# Designing an antibody against a bacterial heavy metal transporter

The target is a bacterial heavy metal transporter, or possibly one domain of it: MKKTYKLENLGCANCANLMGEHISKLDGVSNAKVNFMLSKLTVEVEEGKEVPSKEELQNVIKKIENQCVIL

The starting antibody Fv, with its heavy chain (HC) and light chain (LC) each numbered sequentially: VH: EVQLVESGGGLVQPGGSLRLSCAASGFSLSDYFIHWVRQAPGKGLEWVASIYHEENVISYADSVKGRFTISADTSKNTAYLQMNSLRAEDTAVYYCARNLLPVDPDDTDQSGGVMAYWGQGTLVTVSS VL: DIQMTQSPSSLSASVGDRVTITCRASQSVSNGLAWYQQKPGKAPKLLIYSASTLQSGVPSRFSGSRSGTDFTLTISSLQPEDFATYYCQQYNYKPPTFGQGTKVEIK

Predicted structure:
């Protein structure tokens, strides 16, 4: 299962890469990527697992770039 | 062969409007970012705006926000820059450029900001 | 905004010379840096991206390197067609920003 989100105030390409890396470590997540130019988060989860809540994803993102918001 | 051809430049008075076109050939405009970059006479390069039409991802330099609008028409494979409320400091050669690789929403490649192919530019002169 | 500062502003060199141009970022841009060549009356041409990756069709005498926030474009043996203005550009931060340019002239 794959879900995508738009991001606001994503200003740093290295920050985007780090966001994907950290979200990929969340329970049930098989892959996560942040496309810097598109300001887009994509989260893939293992079969039978739920996508982490928007609040959980936002918490990871906030620690990396505090003004970046999931829309 | 990848080609970008700008047109629509000319002489306009302050406060006037002008629409620039960037006609693309050799690739589908919907697969790439298109950038507008300007160069004032005898000066360096300044990024103005970018569009990825497929997902309507648009950004502007602070100096042009609210005055310029970037758009695209995929049926004509052409990007546009609508310039309103023009000022003397907008006088420049305006280039359109395409990024290096097709946009892949699932990729972390950051080369979307690289301006790999450029048109020859169109001159905009804003003068009384 | 990330300020990109090029040095020198201009230089004079002879065919066959080794030429080095430097670009300094106001903060780390990682490897998100490109180099462009622009001849009078022409559009810029991409030479190098990702700090050191040579664009297809660009002669191997061009190379790029990074040391922290300092980036270097090197032309190992200057050719007549290399007399131009060179610009760096960072794309690690929004908005993308360019250096002010370095003009390479015939001595």
């Amino acid at each position: 299962m794959k879900k995508t989100y738009k991001l606001e105030n994503l200003g740093c390409a290295n920050c985007a890469n780090l966001m994907g890396e950290h979200i990929s470590k969340l329970d049930g997540v098989s892959n996560a990527k942040v496309n810097f130019m598109l300001s887009k988060l994509t989260v893939e989860v293992e079969e039978g697992k739920e996508v982490p809540s928007k609040e959980e994803l936002q918490n990871v993102i906030k620690k990396i770039e505090n003004q970046c918001v999931i829309l | 062969e990848v080609q970008l051809v700008e047109s629509g430049g000319g002489l306009v008075q302050p406060g006037g409007s002008l629409r620039l076109s960037c006609a693309a050939s050799g690739f589908s405009l919907s697969d790439y970012f298109i950038h507008w970059v300007r160069q004032a006479p005898g000066k360096g390069l300044e990024w103005v705006a970018s569009i990825y039409h497929e997902e309507n991802v648009i950004s502007y330099a602070d100096s042009v926000k609210g005055r310029f609008t970037i758009s695209a028409d995929t049926s004509k494979n052409t990007a546009y820059l609508q310039m309103n409320s023009l000022r003397a400091e907008d006088t420049a050669v305006y280039y359109c450029a395409r990024n290096l690789l097709p946009v892949d929403p699932d990729d972390t490649d950051q080369s979307g900001g690289v301006m790999a192919y450029w048109g020859q530019g169109t001159l905009v002169t804003v003068s009384s | 905004d990330i300020q990109m500062t090029q040095s020198p502003s201009s230089l004079s060199a002879s065919v066959g010379d080794r030429v080095t141009i430097t670009c300094r970022a106001s903060q780390s841009v990682s490897n998100g840096l490109a180099w462009y060549q622009q001849k009078p009356g022409k559009a810029p041409k991409l030479l190098i991206y990702s700090a050191s990756t040579l664009q297809s069709g660009v002669p191997s005498r061009f190379s790029g390197s990074r040391s922290g926030t300092d980036f270097t474009l090197t032309i190992s043996s200057l050719q007549p067609e290399d007399f131009a203005t060179y610009y760096c550009q960072q794309y690690n931060y929004k908005p993308p920003t360019f250096g002010q340019g370095t003009k390479v002239e015939i001595k």

All structures and binding outcomes here are computed predictions, not measurements.

1. What does LC Y93Q do to the starting design, our baseline? LC Tyr93, in CDR-L3, rests against Cys12 in a target loop. Predicted affinity stays about the same, so the baseline stands. Glutamine only grazes the target's Gly11, Cys12 and Phe36, while HC Pro105 and Asp106 gain backbone hydrogen bonds to the target. Either the ring contributes little or those bonds offset its loss.

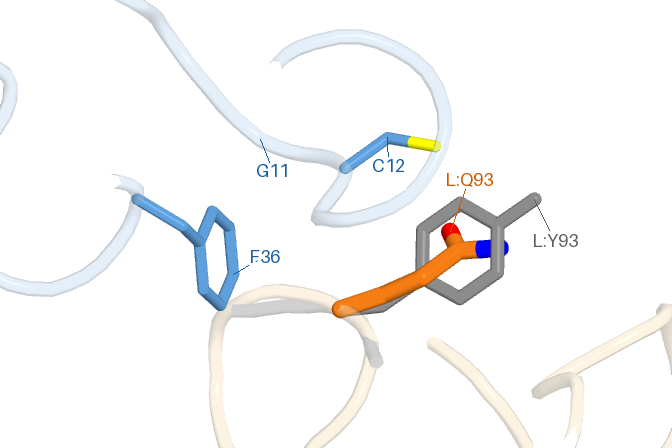
LC Y93Q near target Gly11, Cys12 and Phe36, with the old side chain in gray, the new one in orange and target residues in blue. Here and below, any dashes link polar atoms that lie close in one sampled model; the text follows the consensus of the predictions, so the two can differ.

2. How does the neighboring substitution, LC N92L, fare? LC Asn92 forms a backbone-to-backbone hydrogen bond with Ala13, in a target helix. Predicted affinity decreases, and asparagine stays. Leucine preserves that bond and adds contact with target Ala13 and Asn14, so the contacts alone don't explain the drop. A purely hydrocarbon side chain may be a poor match for this partly polar spot.

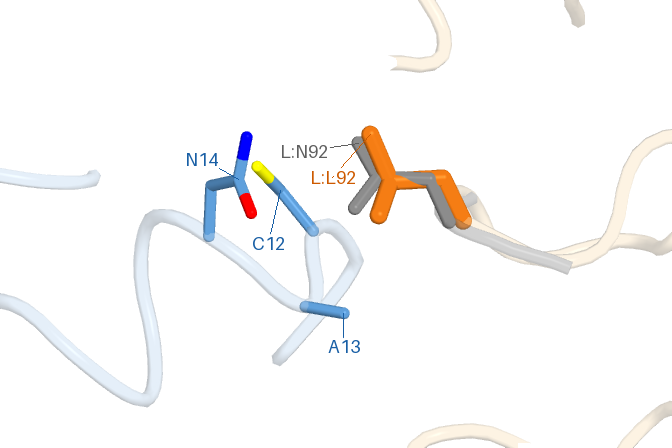
LC N92L beside target Cys12, Ala13 and Asn14.

3. What happens with HC D106A? HC Asp106, in CDR-H3, forms a salt bridge with the target's Lys2. Predicted affinity is essentially unchanged, and the variant is set aside. Alanine gives up the bridge and just brushes target Lys33. The charge pair is probably worth little, as is common where water competes for both partners.

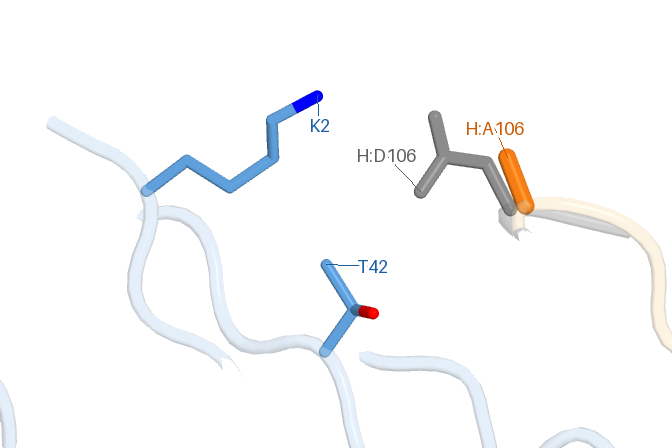
HC D106A with target Lys2 and Thr42.

4. Where does HC Y52L lead? HC Tyr52, in CDR-H2, is one of several residues gathered around the target's Leu38. The substitution is computed to be unfavorable, so tyrosine remains. Leucine still meets target Leu38, and HC Glu55 now touches it too. A small branched side chain may cover this hydrophobic residue less well than a broad ring, though the missing hydroxyl could also matter.

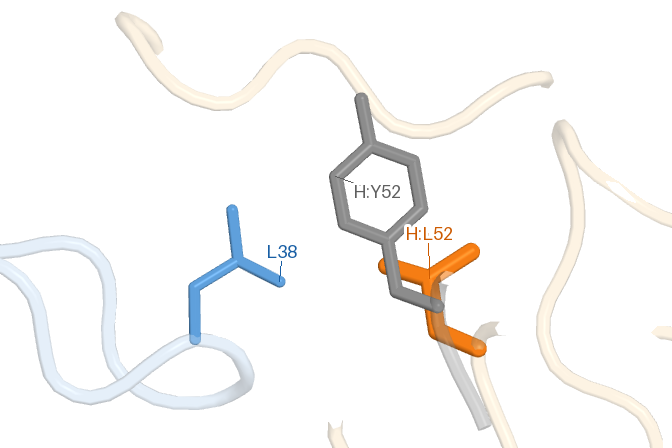
HC Y52L next to target Leu38.

5. What is the effect of LC K94R? LC Lys94, in CDR-L3, hydrogen bonds to the backbone of target Leu10, Gly11 and Phe36 and to Ser39, and it lies against Phe36. Predicted affinity increases, making this variant the baseline. Arginine keeps these contacts apart from the Ser39 bond and also reaches the backbone of target Met37. HC Asp106 gains a backbone bond to target Lys33. Arginine's wide guanidinium group donates hydrogen bonds in several directions, which likely suits this cluster of backbone carbonyls.

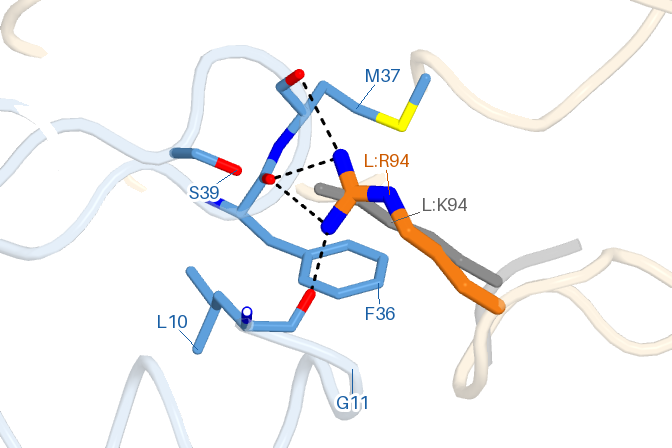
LC K94R among target Leu10, Gly11, Phe36, Met37 and Ser39.

6. How do HC F33N and HC Y52F work together? HC Phe33, in CDR-H1, covers target Met37 and Leu38, and HC Tyr52 also leans on Leu38. Predicted affinity is lower for the pair, and neither is kept. Phe52 maintains its contact, but Asn33 reaches only Met37. Thinner coverage of Leu38 is a plausible cause, although the loss of the tyrosine hydroxyl cannot be separated from it.

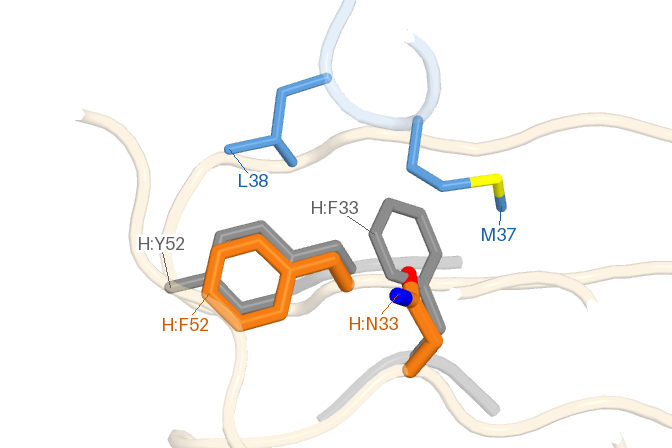
HC F33N and HC Y52F with target Met37 and Leu38.

7. What comes of HC D104N? HC Asp104, in CDR-H3, makes a backbone hydrogen bond with Asn35 on a target strand. Predicted affinity hardly moves, leaving the baseline as it is. Asparagine makes the same bond, while HC Gln110 loses its bond to target Asn17. The negative charge at 104 appears dispensable, as one might expect for a main-chain contact.

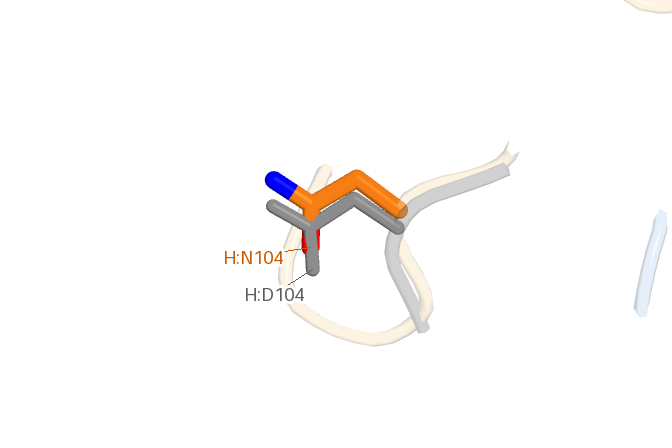
Close-up of HC D104N, with no target residue near enough to be drawn.

8. How does the design respond to HC G113E? HC Gly113, late in CDR-H3, makes only faint contact with the target's Met37. There is no clear change in predicted affinity, and glycine stays. Glutamate does settle against Met37, but the cost of placing a charge beside a hydrophobic residue may cancel the benefit of filling the space.

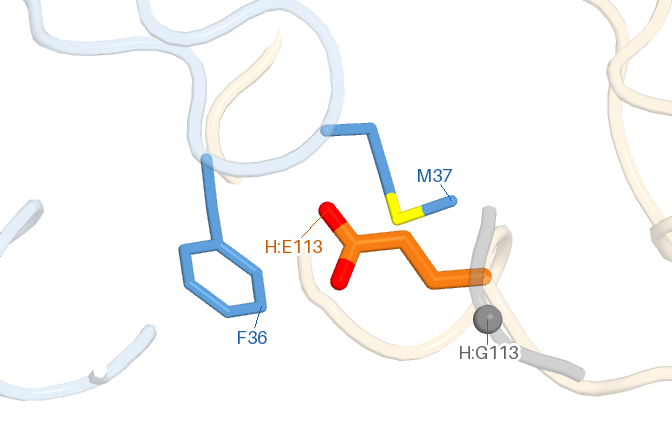
HC G113E near target Phe36 and Met37.

9. What about HC F33Y combined with HC D107S? HC Phe33 sits against target Met37 and Leu38, and HC Asp107, in CDR-H3, has a backbone hydrogen bond to target Asn35. Predicted affinity is about level, so neither is adopted here. Tyr33 stays against Met37 and hydrogen bonds to the backbone of Met37 and Leu38, whereas Ser107 has no lasting target contact. LC Arg94 trades its bonds to target Gly11 and Met37 for one to Ser39, and HC Asp106 loses its bond to Lys33. Gains and losses may simply balance.

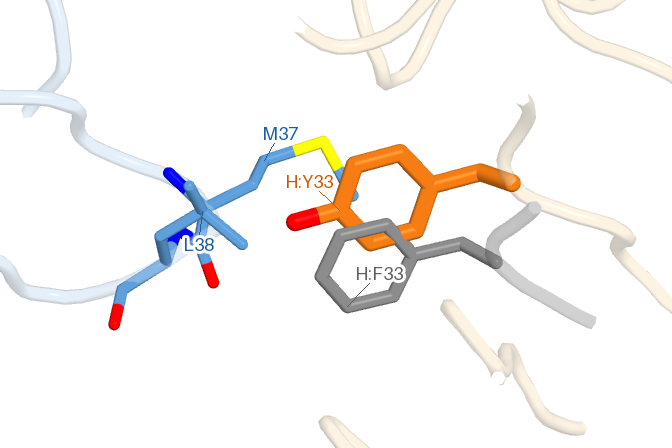
HC F33Y beside target Met37 and Leu38.

10. What does LC R94Y do? LC Arg94 links the backbone of target Leu10 and Gly11 with that of Phe36 and Met37, while lying against Phe36. Predicted affinity decreases sharply, and arginine is retained. Tyrosine touches Phe36 and Met37 but makes none of the hydrogen bonds, and HC Asp106 also loses its bond to target Lys33. With lysine and arginine both faring better, this site appears to want a long, positively charged donor.

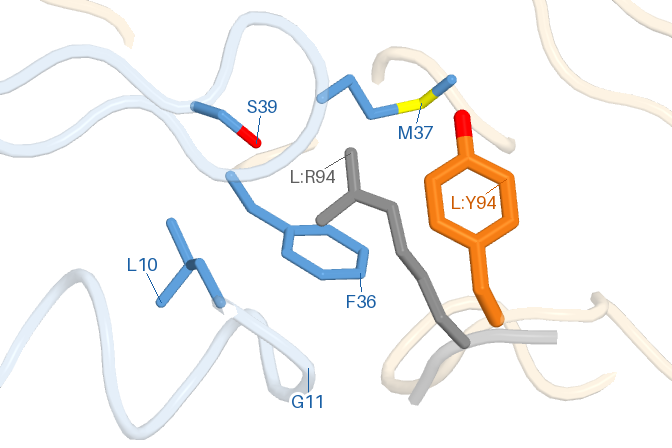
LC R94Y among target Leu10, Gly11, Phe36, Met37 and Ser39.

11. How does HC D107H turn out? HC Asp107 contacts the target through its backbone hydrogen bond with Asn35. Predicted affinity holds steady, and the baseline is unchanged. Histidine preserves the bond despite its different shape and charge, which suggests that the aspartate side chain does little at the interface.

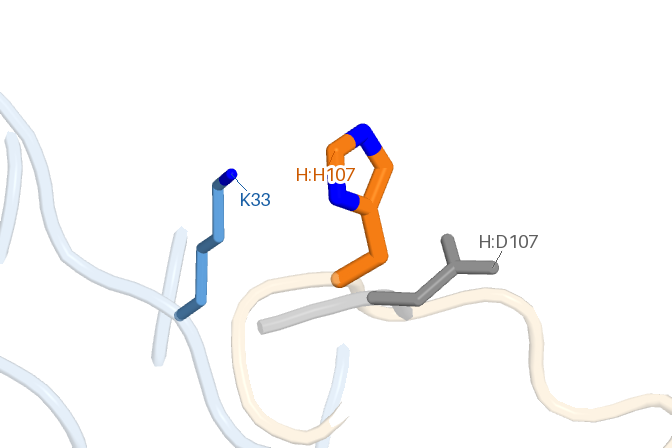
HC D107H near target Lys33.

12. What follows from LC N92H? In this baseline, LC Asn92 hydrogen bonds to the backbone of both target Ala13 and Asn14. The substitution is computed to be roughly neutral and is not carried forward. Histidine keeps both bonds and nestles against those residues. Elsewhere, HC Pro105 and LC Arg94 gain hydrogen bonds while HC Gln110 loses one. Leucine makes similar close contacts yet fares worse, so the ability to hydrogen bond probably matters more here than bulk.

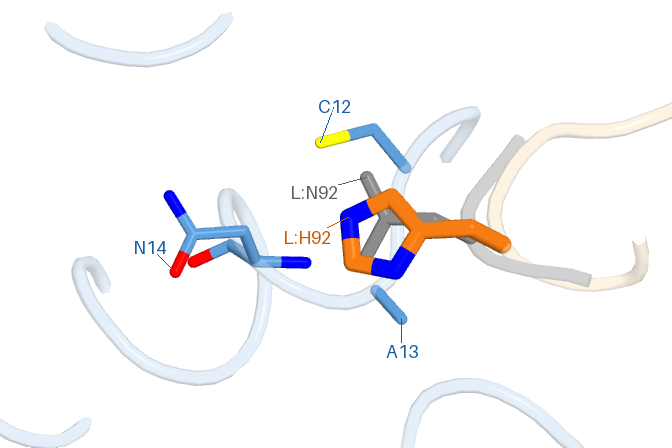
LC N92H beside target Cys12, Ala13 and Asn14.

13. What does LC S30Y bring? LC Ser30, in CDR-L1, touches Asn14 on the target helix. Predicted affinity is higher, and the variant becomes the baseline. Tyrosine contacts the same residue, while LC Arg94 swaps its bond to the target's Met37 backbone for one to Ser39. With no new partner at position 30, the reason is uncertain, but a flat ring may cover more of Asn14 than serine can.

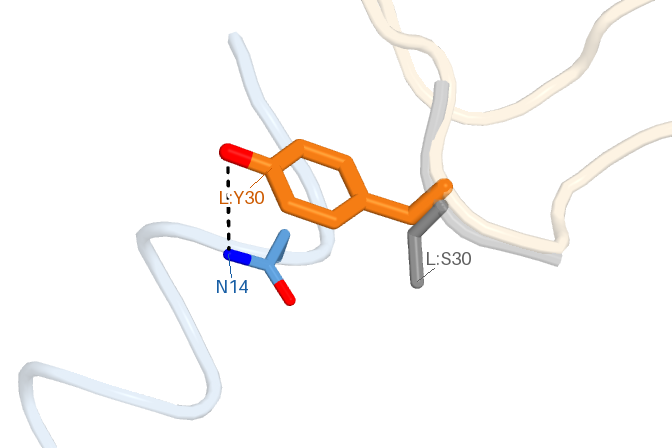
LC S30Y next to target Asn14.

14. What is the result of HC D106Q? HC Asp106 now has both its salt bridge to target Lys2 and a backbone hydrogen bond to Lys33. Predicted affinity remains much the same, so aspartate stays. Glutamine makes neither interaction and only skims target Asn31, Lys33, Thr42 and Glu44. Together with the alanine variant, this suggests that position 106 carries little of the interface.

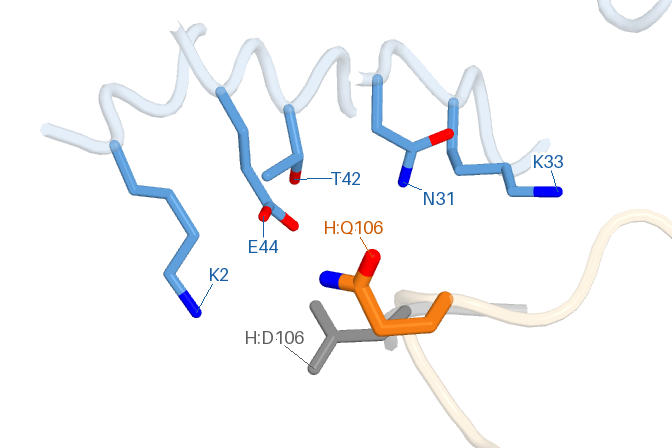
HC D106Q with target Lys2, Asn31, Lys33, Thr42 and Glu44.

15. What happens when HC D107S is paired with HC G113Q? HC Asp107 has its backbone bond to target Asn35, and HC Gly113 scarcely reaches Met37. The pair is computed to be favorable, and both enter the baseline. Ser107 keeps only slight contact with Asn35, but Gln113 fits against target Phe36 and Met37. HC Thr108 and Gln110 gain hydrogen bonds to target Asn17 and Ala13, respectively. LC Arg94 switches from Ser39 back to Met37, and HC Asp106 loses its salt bridge. Glutamine may fill the gap without glutamate's charge, and serine may let the loop resettle, but neither is tested alone, so the credit belongs to the pair.

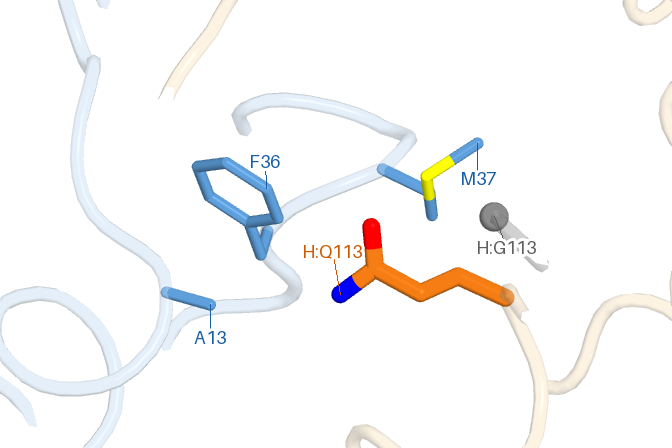
HC G113Q with target Ala13, Phe36 and Met37.

16. How do HC H35K and LC Y93K fare as a pair? HC His35, in CDR-H1, lies just within reach of target Met37, and LC Tyr93 rests on Cys12. Predicted affinity decreases, and both are discarded. Each lysine keeps roughly its predecessor's contact, while HC Thr108 loses its bond to target Asn17. Charges in these fairly nonpolar surroundings may be costly, though the drop cannot be assigned to either one.

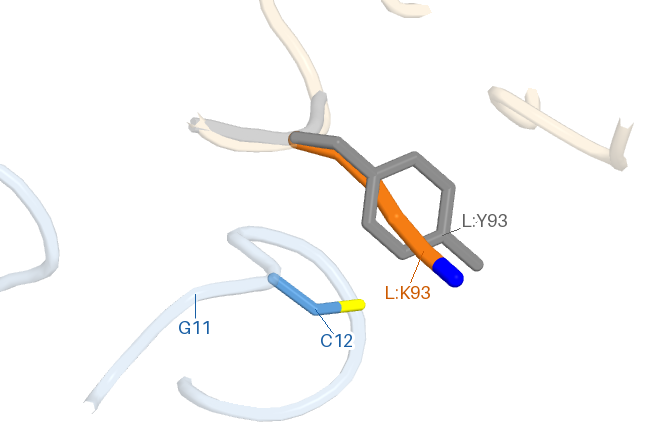
LC Y93K near target Gly11 and Cys12.

17. What does HC P105L change? HC Pro105, in CDR-H3, belongs to the group surrounding target Leu38. Predicted affinity is similar to the baseline's, and proline is kept. Leucine holds the Leu38 contact and extends to target Lys40. Either nonpolar side chain seems to serve, with the added contact perhaps offset by the loss of proline's rigidity.

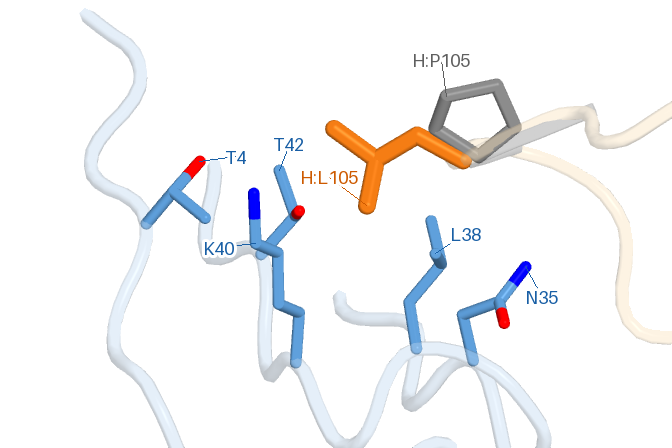
HC P105L with target Thr4, Asn35, Leu38, Lys40 and Thr42.

18. Where do HC S107V and HC T108D lead? HC Ser107 lightly touches target Asn35, while HC Thr108 lies against Asn17 and Lys33 and has a backbone hydrogen bond to Asn17. Predicted affinity is lower, so the baseline stands. Val107 restores the backbone bond to Asn35, but Asp108 keeps only the Lys33 contact. Among other shifts, HC Asp106 regains its salt bridge and HC Gln113 loses touch with target Phe36. A weaker hold on Asn17 and Phe36 could explain the result, although the substitutions cannot be judged separately.

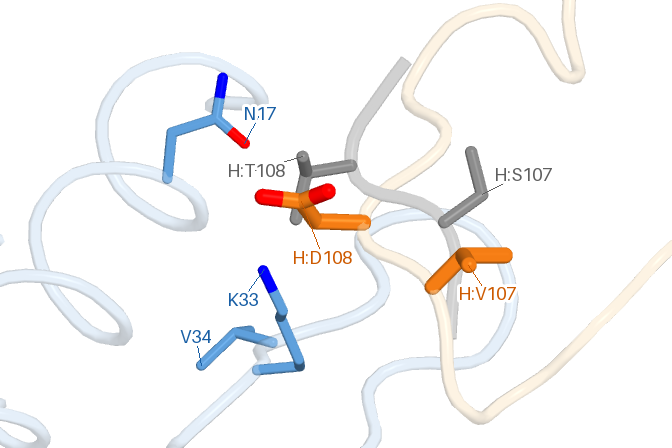
HC S107V and HC T108D with target Asn17, Lys33 and Val34.

The best design carries LC S30Y, LC K94R, HC D107S and HC G113Q. Its predicted affinity is far higher than that of the starting design, and its interface is modelled with confidence.

Its sequence is: VH: EVQLVESGGGLVQPGGSLRLSCAASGFSLSDYFIHWVRQAPGKGLEWVASIYHEENVISYADSVKGRFTISADTSKNTAYLQMNSLRAEDTAVYYCARNLLPVDPDSTDQSGQVMAYWGQGTLVTVSS VL: DIQMTQSPSSLSASVGDRVTITCRASQSVYNGLAWYQQKPGKAPKLLIYSASTLQSGVPSRFSGSRSGTDFTLTISSLQPEDFATYYCQQYNYRPPTFGQGTKVEIK

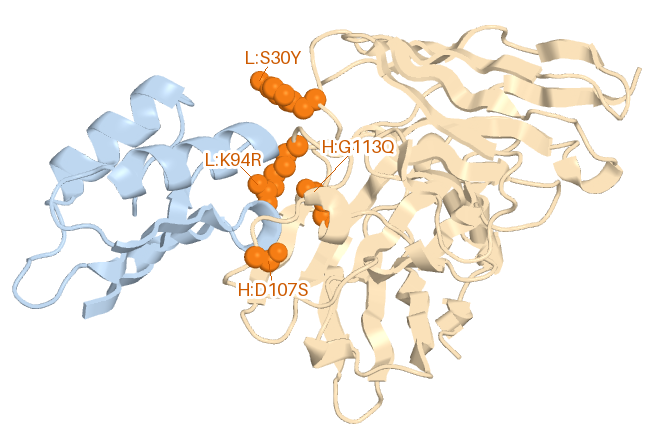
The whole final complex, with the target in pale blue, the binder in pale orange and the side chains that differ from the start as orange spheres.

What does this target want from a binder? Most clearly, the predictions favor a long, positively charged hydrogen bond donor at LC 94, facing the backbone of target Leu10, Gly11, Phe36 and Met37. Arginine does best there, and tyrosine is strongly disfavored.

Around target Met37 and Leu38, the predictions favor keeping aromatic rings at HC 33 and 52, with nonpolar support from HC Val103 and Pro105. Neutral glutamine at HC 113, together with serine at HC 107, suits the neighboring Phe36 and Met37 surface. Along the target's Ala13 to Asn17 helix, they favor tyrosine at LC 30, a polar residue such as asparagine or histidine at LC 92, and keeping HC Thr108 and Gln110 in place.

The negative charges at HC 104, 106 and 107 appear dispensable, including the salt bridge to target Lys2. The predictions argue against leucine at LC 92 or HC 52, and against the pairs HC F33N with Y52F, HC H35K with LC Y93K, and HC S107V with T108D.